# Antibody Fv variants against a bacterial phosphotyrosine protein phosphatase I domain-containing protein

The target was a bacterial phosphotyrosine protein phosphatase I domain-containing protein.

Target sequence: MNSLFICSRNQWRSPTAERVFAVGYGISTRSAGTSKHAKHRISAKDIAWADMIFVMEQKHKQNIKEKFPNQLQHKKVMVLDIPDDYHYMDEELIEILTEAMQPYLP

Starting Fv, numbered sequentially along each chain: VH: QVQLVQSGAEVKKPGASVKVSCKASGYTFTSHFMHWVRQAPGQGLEWMGRIQPQYDLTKYAPRLQDRVTMTRDTSTSTVYMELSSLRSEDTAVYYCARGDGTTIGYWGQGTTVTVSS VL: DVVMTQSPLSLPVTLGQPASISCKSSQSLVFYDGITLLNWFQQRPGQSPRRLIYWASERDSGVPDRFSGSGSGTDFTLKISRVEAEDVGVYYCMQSIQYPLTFGQGTRLEIK

In silico complex, binder last:
């Protein structure tokens, strides 16, 4: 299962999810951002690679559906509701990501 | 547009408590930390702590952790800061400020708290 | 705690001339992927602080391009290329790499 994690700037939330879930779950992970200033800006290639797409907030889902309507036509986009103010790999962030991902992990 | 509107000025005696409110609008309340920062007259800025409204998680400055409590009401998009056992040194303007990534962005108008006998 | 030290604490400047404010941290503010967690705020008389710069050098939305931030590691500078009357106020640096968040003492900019 190819899992793509998306937040705004691809600095904190989505790179944390990419790293945390990369090992031990039998899935492949990538991360990207919706902002033009993102570390890795989301692309059509990222969407094509993904089996499942996880966004941190509802606004990210709206953004990618506007930008990539055709590429997302048959893709599931899940909203995790992860707050925006955590540093990379914060212990509190890891806990809430792990809880939010439970329904989707093998 | 983002707005943070704080409760009005307070005058308190030493030993009392004060509870300042900060009502947020113009963004998803639960998606950002709310920080509290105070400024004594003629002095610089002191970070007091922050609350994460989605899961009601708090971090406080070590100097204040025994006296400060931050809470929120998601139904009114309001954060509260309560400071107990007030001293004259707690006389300050108290600001709420919204988190923006790992920094502070928008600020409320400030609430003056005066502690005098 | 990370100690933030600003200099000068008082900065009289002639209108139209450049201004420069130094901020030094007691430890590196360089975080994962080289991001530097140093912020600059302006507080005009009688007003709340306003963010000018984040990540040491990124201007916040609506901040005039005469403001610039530079530096990395522990040494940072805020520059104003040409000071205008509206720039009067106190400028603070703040680190956001670890709790508690800490500010410099402030630099009061005045027109002489």
């Amino acid at each position: 299962m190819n899992s793509l994690f998306i937040c705004s700037r691809n600095q904190w939330r989505s790179p944390t999810a990419e790293r945390v879930f990369a090992v031990g779950y039998g899935i492949s992970t990538r991360s990207a951002g919706t902002s033009k200033h993102a570390k890795h800006r989301i692309s059509a290639k990222d969407i094509a690679w993904a089996d499942m797409i996880f966004v941190m907030e509802q606004k990210h889902k709206q953004n990618i559906k506007e930008k990539f309507p055709n590429q997302l036509q048959h893709k599931k986009v899940m909203v995790l509701d992860i707050p925006d103010d955590y540093h990379y790999m914060d212990e509190e962030l890891i806990e809430i990501l792990t809880e939010a991902m439970q329904p989707y992990l093998p | 547009q983002v707005q943070l509107v704080q409760s009005g000025a307070e005058v308190k005696k030493p030993g009392a408590s004060v509870k300042v409110s900060c009502k947020a609008s113009g963004y998803t309340f639960t998606s950002h930390f709310m920080h509290w920062v105070r400024q004594a007259p003629g002095q610089g800025l002191e970070w007091m702590g922050r609350i994460q409204p989605q899961y009601d998680l708090t971090k406080y400055a070590p100097r204040l952790q025994d006296r400060v409590t931050m809470t929120r009401d998601t139904s009114t998009s309001t954060v509260y800061m309560e400071l107990s056992s007030l001293r004259s040194e707690d006389t300050a303007v108290y600001y709420c400020a919204r988190g923006d990534g790992t920094t502070i962005g928008y600020w409320g108008q400030g609430t003056t708290v005066t502690v005098s006998s | 705690d990370v100690v933030m030290t600003q200099s000068p604490l008082s900065l009289p400047v002639t209108l139209g001339q450049p201004a420069s404010i130094s901020c030094k941290s007691s430890q590196s503010l360089v975080f994962y992927d080289g991001i530097t967690l140093l912020n600059w705020f302006q507080q005009r008389p009688g007003q709340s602080p306003r963010r000018l710069i984040y990540w040491a050098s990124e201007r916040d939305s609506g901040v005039p391009d005469r403001f610039s931030g530079s530096g990395s590691g522990t040494d940072f500078t805020l520059k104003i290329s040409r000071v205008e009357a509206e720039d009067v106020g106190v400028y603070y640096c703040m680190q956001s790499i670890q709790y508690p968040l800490t500010f410099g003492q402030g630099t009061r900019l005045e027109i002489k």

All complexes were modelled, and their binding outcomes were predicted rather than measured.

## Round 1

Heavy-chain T102Y replaced a threonine lying against target W12 and H87, and light-chain Y32L a tyrosine against target Y88. The variant ranked far worse than its parent, the starting design. It could not be placed reliably, so contacts did not explain the loss.

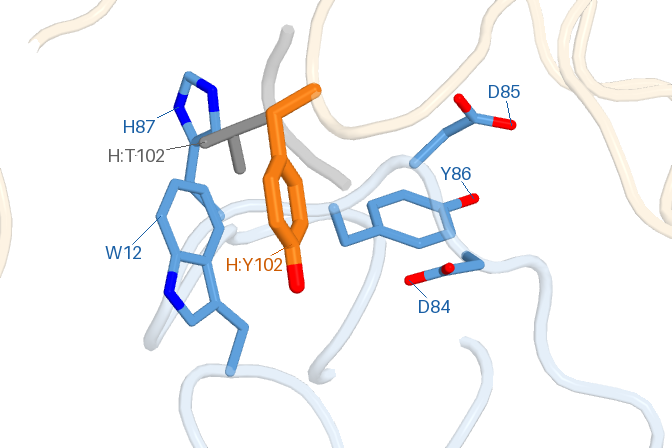
Heavy-chain T102Y near target W12 and H87, with the old side chain gray, the new one orange and target residues blue. Each close-up shows one of several predicted models, with close polar atoms joined by dashes; a bond that most other predictions lack is treated as absent in the text.

## Round 2

Heavy-chain H32Y and Q52K changed a histidine grazing target D84 and D85 and a glutamine that touched target P83 and hydrogen-bonded to Y86. Predicted binding was far weaker. No dependable complex emerged to implicate either replacement.

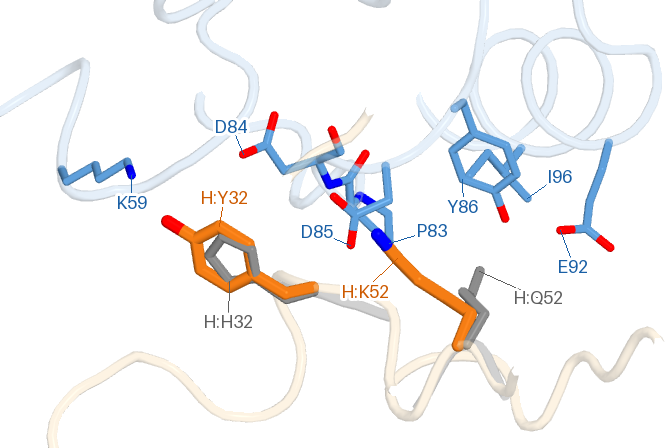
Heavy-chain H32Y and Q52K, overlaid on the parent's pose, near target P83 to Y86.

## Round 3

Heavy-chain H32L altered the same histidine, while heavy-chain G101N replaced a glycine whose backbone hydrogen-bonded to target D85. The calculation strongly disfavored the pair. The binding geometry was uncertain, though position 101 may have lacked room for a side chain.

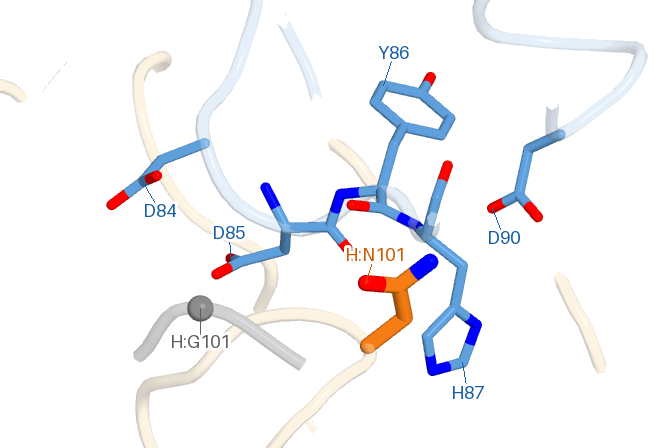
Heavy-chain G101N, overlaid on the parent's pose, near target D85.

## Round 4

Heavy-chain D100K and G101H changed residues with backbone hydrogen bonds to target D85; the aspartate also lay near the like-charged target D84. The modelled interaction became much weaker, with no reliable structure. Any benefit of reversing the charge may have been outweighed by losing the glycine.

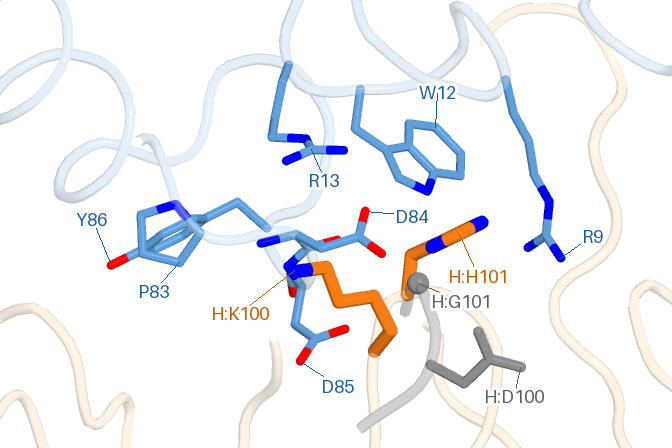
Heavy-chain D100K and G101H, overlaid on the parent's pose, near target D84 and D85.

## Round 5

Heavy-chain G99T replaced a glycine brushing target D85, and light-chain S96Y a serine whose backbone hydrogen-bonded to target H87. This variant ranked far worse. Its placement was unresolved, but added bulk could have crowded either site.

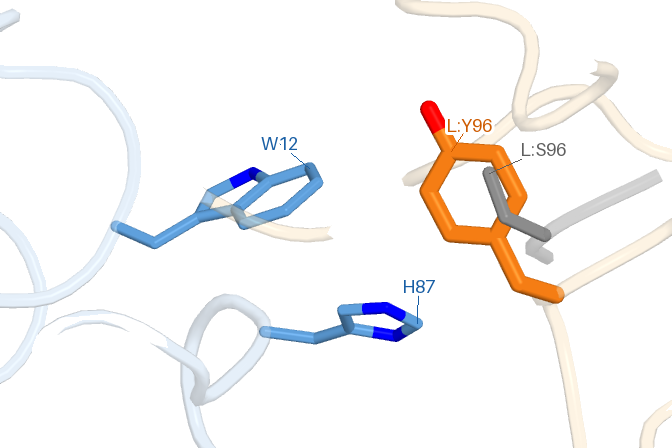
Light-chain S96Y near target W12 and H87.

## Round 6

Heavy-chain F33Y was paired with light-chain I97P. The phenylalanine had rested on target D85 and Y86, its backbone bonding to D85, while the isoleucine only skimmed target H87. Predicted binding weakened sharply. Without a trustworthy model, neither the added hydroxyl nor the proline could be blamed.

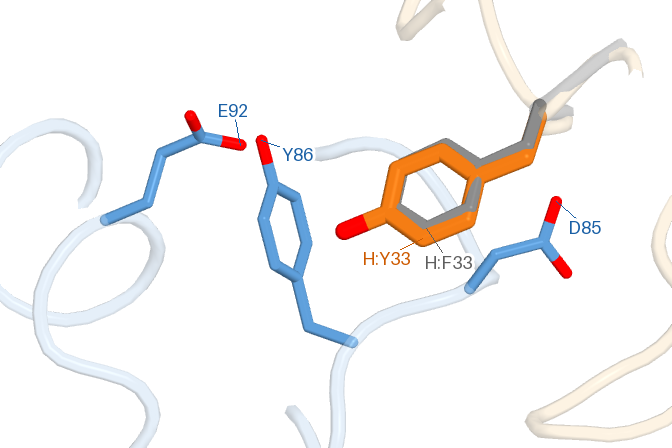
Heavy-chain F33Y, overlaid on the parent's pose, near target D85 and Y86.

## Round 7

Light-chain F31Q and I97Q replaced a ring contacting target W12, H87 and Y88 and the isoleucine beside H87. The variant ranked better and became the parent. Both glutamines merely grazed target H87, so their own contacts did not explain the gain. Heavy-chain D100 no longer lay close to target D84, possibly easing repulsion.

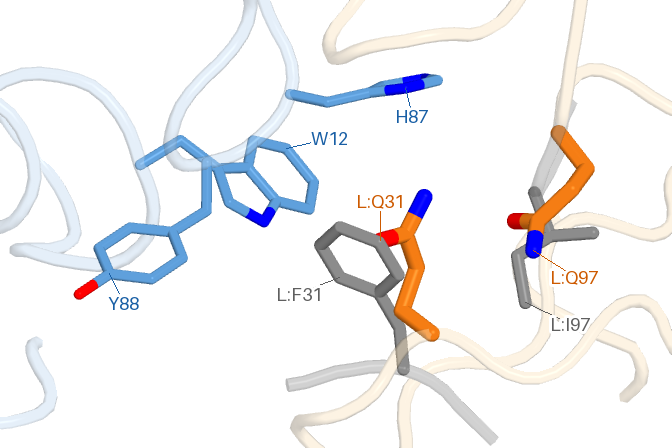
Light-chain F31Q and I97Q near target W12, H87 and Y88.

## Round 8

Heavy-chain Y55R and T102G replaced a tyrosine on target I96 and the threonine against target W12 and H87. Predicted binding was far stronger, and both were carried forward.

The arginine kept the I96 contact and hydrogen-bonded to the target backbone at L80 and D81, while the glycine's backbone bonded to target H87. Target D85 gained a hydrogen bond with heavy-chain H32 and lost that with heavy-chain G101. A positive side chain plausibly suited this acidic surface, although neither replacement was tested alone.

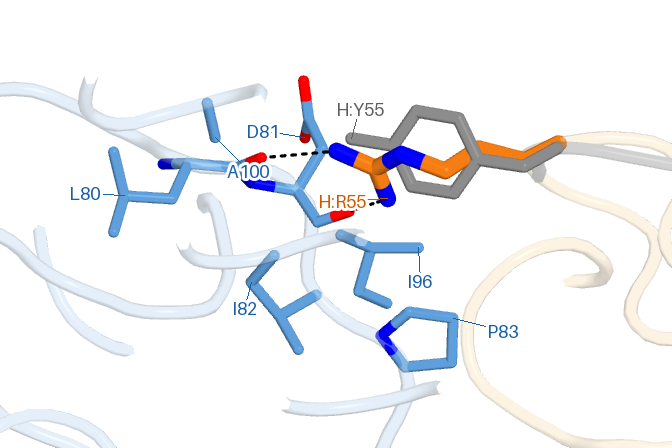
Heavy-chain Y55R near target L80, D81 and I96.

## Round 9

Heavy-chain F33N removed the ring on target D85 and Y86, and light-chain Q31F reverted a glutamine now resting against target H87. The pair was heavily disfavored by the calculation and yielded no credible complex. Since the starting design had accommodated light-chain F31, losing the heavy-chain ring seemed the likelier cause.

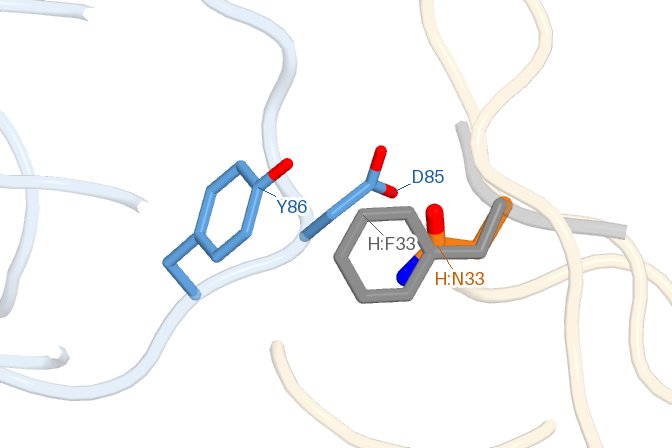
Heavy-chain F33N near target D85 and Y86.

## Round 10

Heavy-chain S31Y and G102P replaced a serine hydrogen-bonded to target E57 and the D84 backbone, and the glycine bonded to target H87. The variant was predicted to bind more tightly and became the parent.

The tyrosine kept the backbone bond, lay against target E57 and D81, and hydrogen-bonded to D81. The proline contacted target W12 and H87. Nearby, heavy-chain Q54 took over from R55 in bonding to the target D81 backbone, and heavy-chain G101 from D100 in bonding to target D85. Added packing by either ring may have helped.

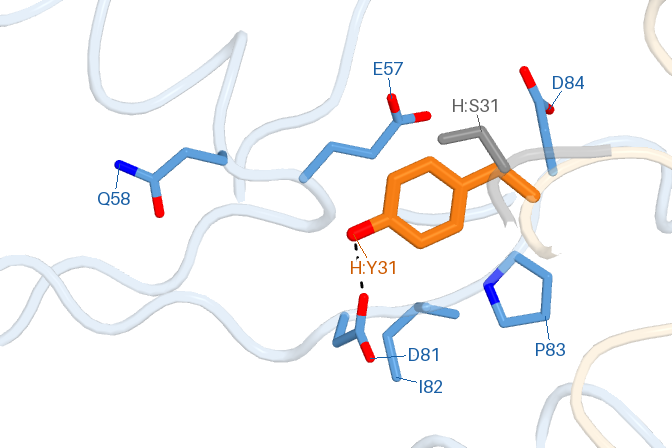
Heavy-chain S31Y near target E57, D81 and D84.

## Round 11

Light-chain Y32W and S96R came next. The tyrosine had touched target Y88 and hydrogen-bonded to K39 and the Q11 backbone; the serine had bonded to target H87. The modelled interaction got far weaker. Tryptophan lay against K39 and Y88 without those hydrogen bonds, arginine bonded to the target D85 backbone instead, and light-chain D33 lost its salt bridge to K39. These polar losses probably contributed.

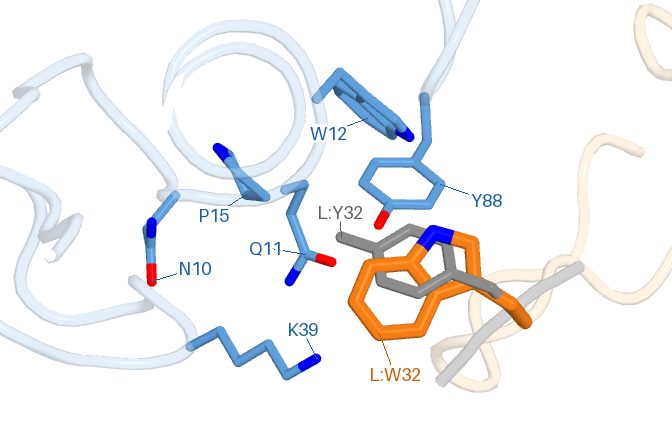
Light-chain Y32W near target Q11, K39 and Y88.

## Round 12

Heavy-chain Y31W and R50N replaced the tyrosine on target E57 and D81 and an arginine salt-bridged to target E92. The result ranked far worse. Tryptophan kept the E57 and D84 contacts but lost D81, and asparagine made no lasting contact. Losing the charge pair, the hydroxyl or both was a likely cause.

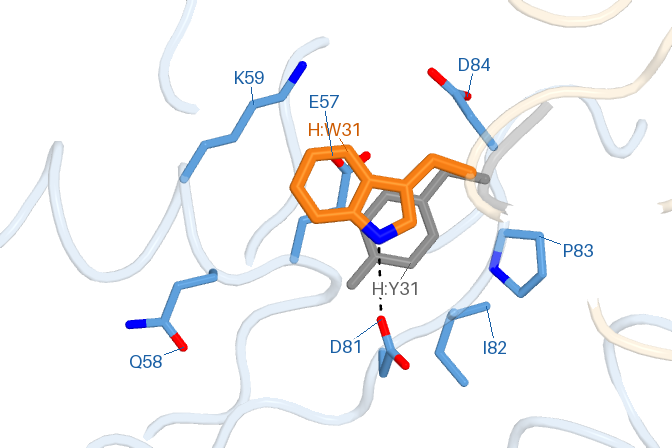
Heavy-chain Y31W near target E57, D81 and D84.

## Round 13

Heavy-chain Q52D changed the glutamine on target P83 and Y86, and light-chain Q97I one whose backbone now bonded to target H87. Predicted binding was weaker. Both positions kept their contacts, but heavy-chain D100 again approached target D84. Additional negative charge near an acidic surface may have been the cost.

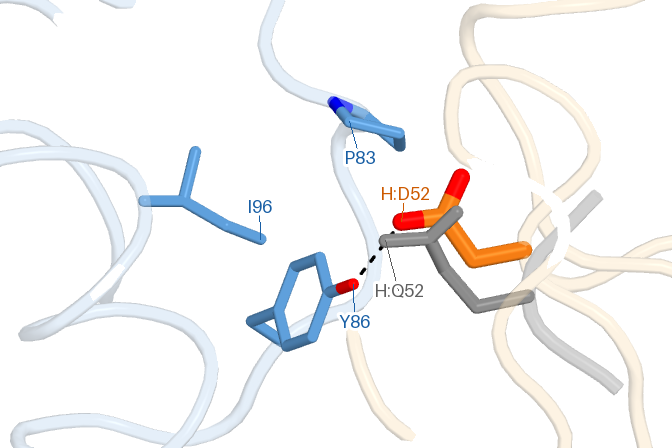
Heavy-chain Q52D near target P83 and Y86.

## Round 14

Heavy-chain R50P and G99D replaced the partner of target E92 and the glycine beside target D85. The calculation strongly disfavored this variant and gave no settled geometry. Proline could not form the salt bridge, and aspartate may have repelled D85.

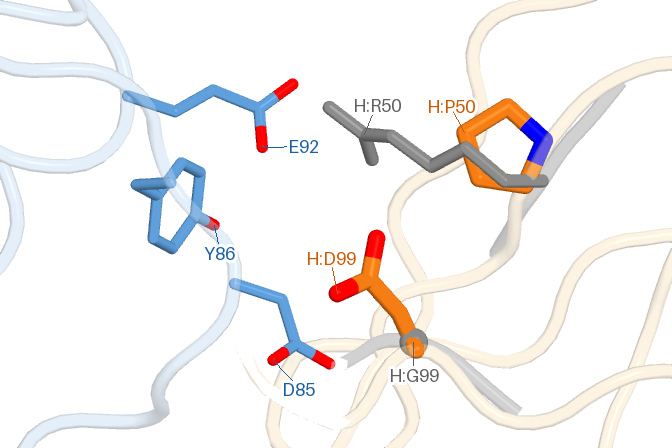
Heavy-chain R50P and G99D, overlaid on the parent's pose, near target D85 and E92.

## Round 15

Heavy-chain L57Y replaced a leucine on target E92, and light-chain Y32A the tyrosine engaging target Q11, K39 and Y88. Predicted binding was essentially unchanged, and the parent was retained. The new tyrosine touched target E92 and I96 and hydrogen-bonded to E95, whereas alanine made no persistent contact and the K39 salt bridge disappeared. Gains and losses may have cancelled.

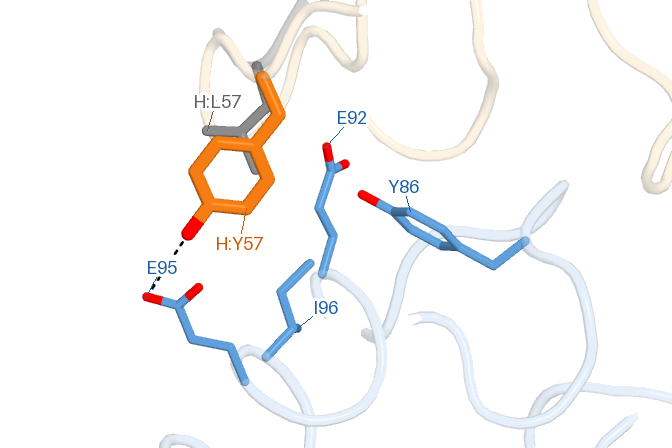
Heavy-chain L57Y near target E92, E95 and I96.

## Round 16

Heavy-chain R55I and G99K replaced the arginine on target I96, now also salt-bridged to target E99, and the glycine beside target D85. The variant was predicted to bind far more weakly. Its arrangement was uncertain, leaving a lost charge pair and crowding at position 99 as possible causes.

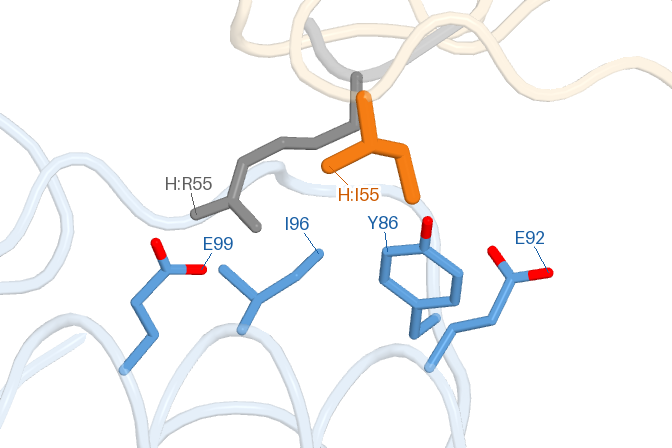
Heavy-chain R55I near target I96 and E99.

## Round 17

Heavy-chain R50K and P102L changed the arginine paired with target E92 and the proline on target W12 and H87. The variant ranked worse. Leucine additionally reached target D85 and Y86, but lysine held no stable contact, suggesting that positive charge alone could not substitute for arginine's reach and shape.

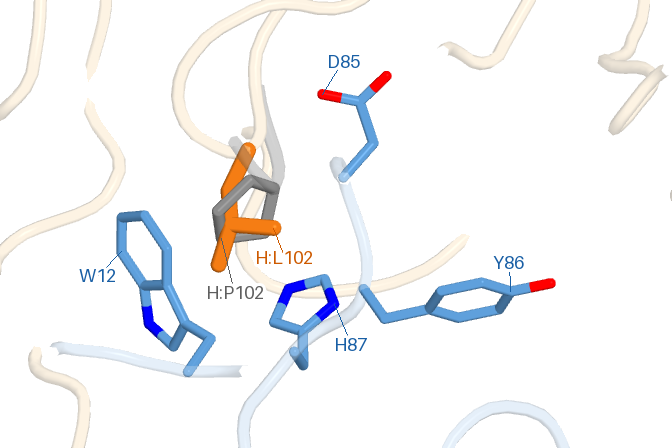
Heavy-chain P102L near target W12, D85, Y86 and H87.

## Final design and target preferences

The round 10 variant was best overall and ranked far better than the start. It carried heavy-chain S31Y, Y55R and T102P and light-chain F31Q and I97Q.

Final sequence: VH: QVQLVQSGAEVKKPGASVKVSCKASGYTFTYHFMHWVRQAPGQGLEWMGRIQPQRDLTKYAPRLQDRVTMTRDTSTSTVYMELSSLRSEDTAVYYCARGDGPTIGYWGQGTTVTVSS VL: DVVMTQSPLSLPVTLGQPASISCKSSQSLVQYDGITLLNWFQQRPGQSPRRLIYWASERDSGVPDRFSGSGSGTDFTLKISRVEAEDVGVYYCMQSQQYPLTFGQGTRLEIK

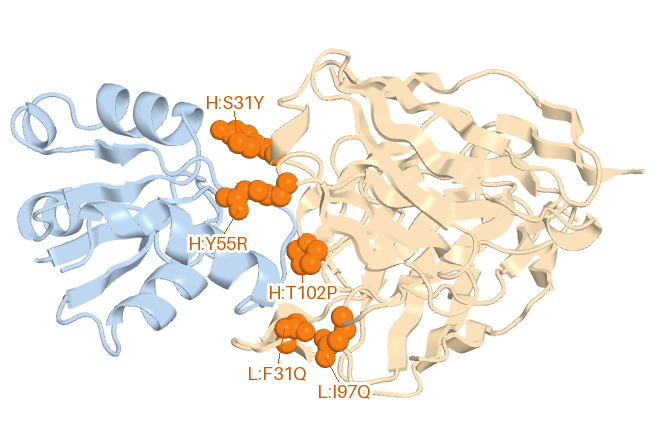
The final complex, with the target pale blue, the binder pale orange and side chains differing from the start as orange spheres.

The predictions favored arginines at heavy-chain 50 and 55, facing target E92 and E99. Along target D81 to H87, they favored rings and neutral hydrogen-bonding groups: heavy-chain Y31 at D81, F33 on D85 and Y86, and Q52 on P83 and Y86. A compact heavy-chain P102 suited target W12 and H87, with glutamines at light-chain 31 and 97. Light-chain Y32 and D33 held target K39, though their contacts appeared replaceable by gains elsewhere.

Disfavored variants added side chains at heavy-chain G99 or G101, charge at heavy-chain 52, or bulk at heavy-chain 102 or light-chain 96, or gave up heavy-chain F33, R50 or R55. Because replacements always came in pairs, these single-position preferences remained inferences.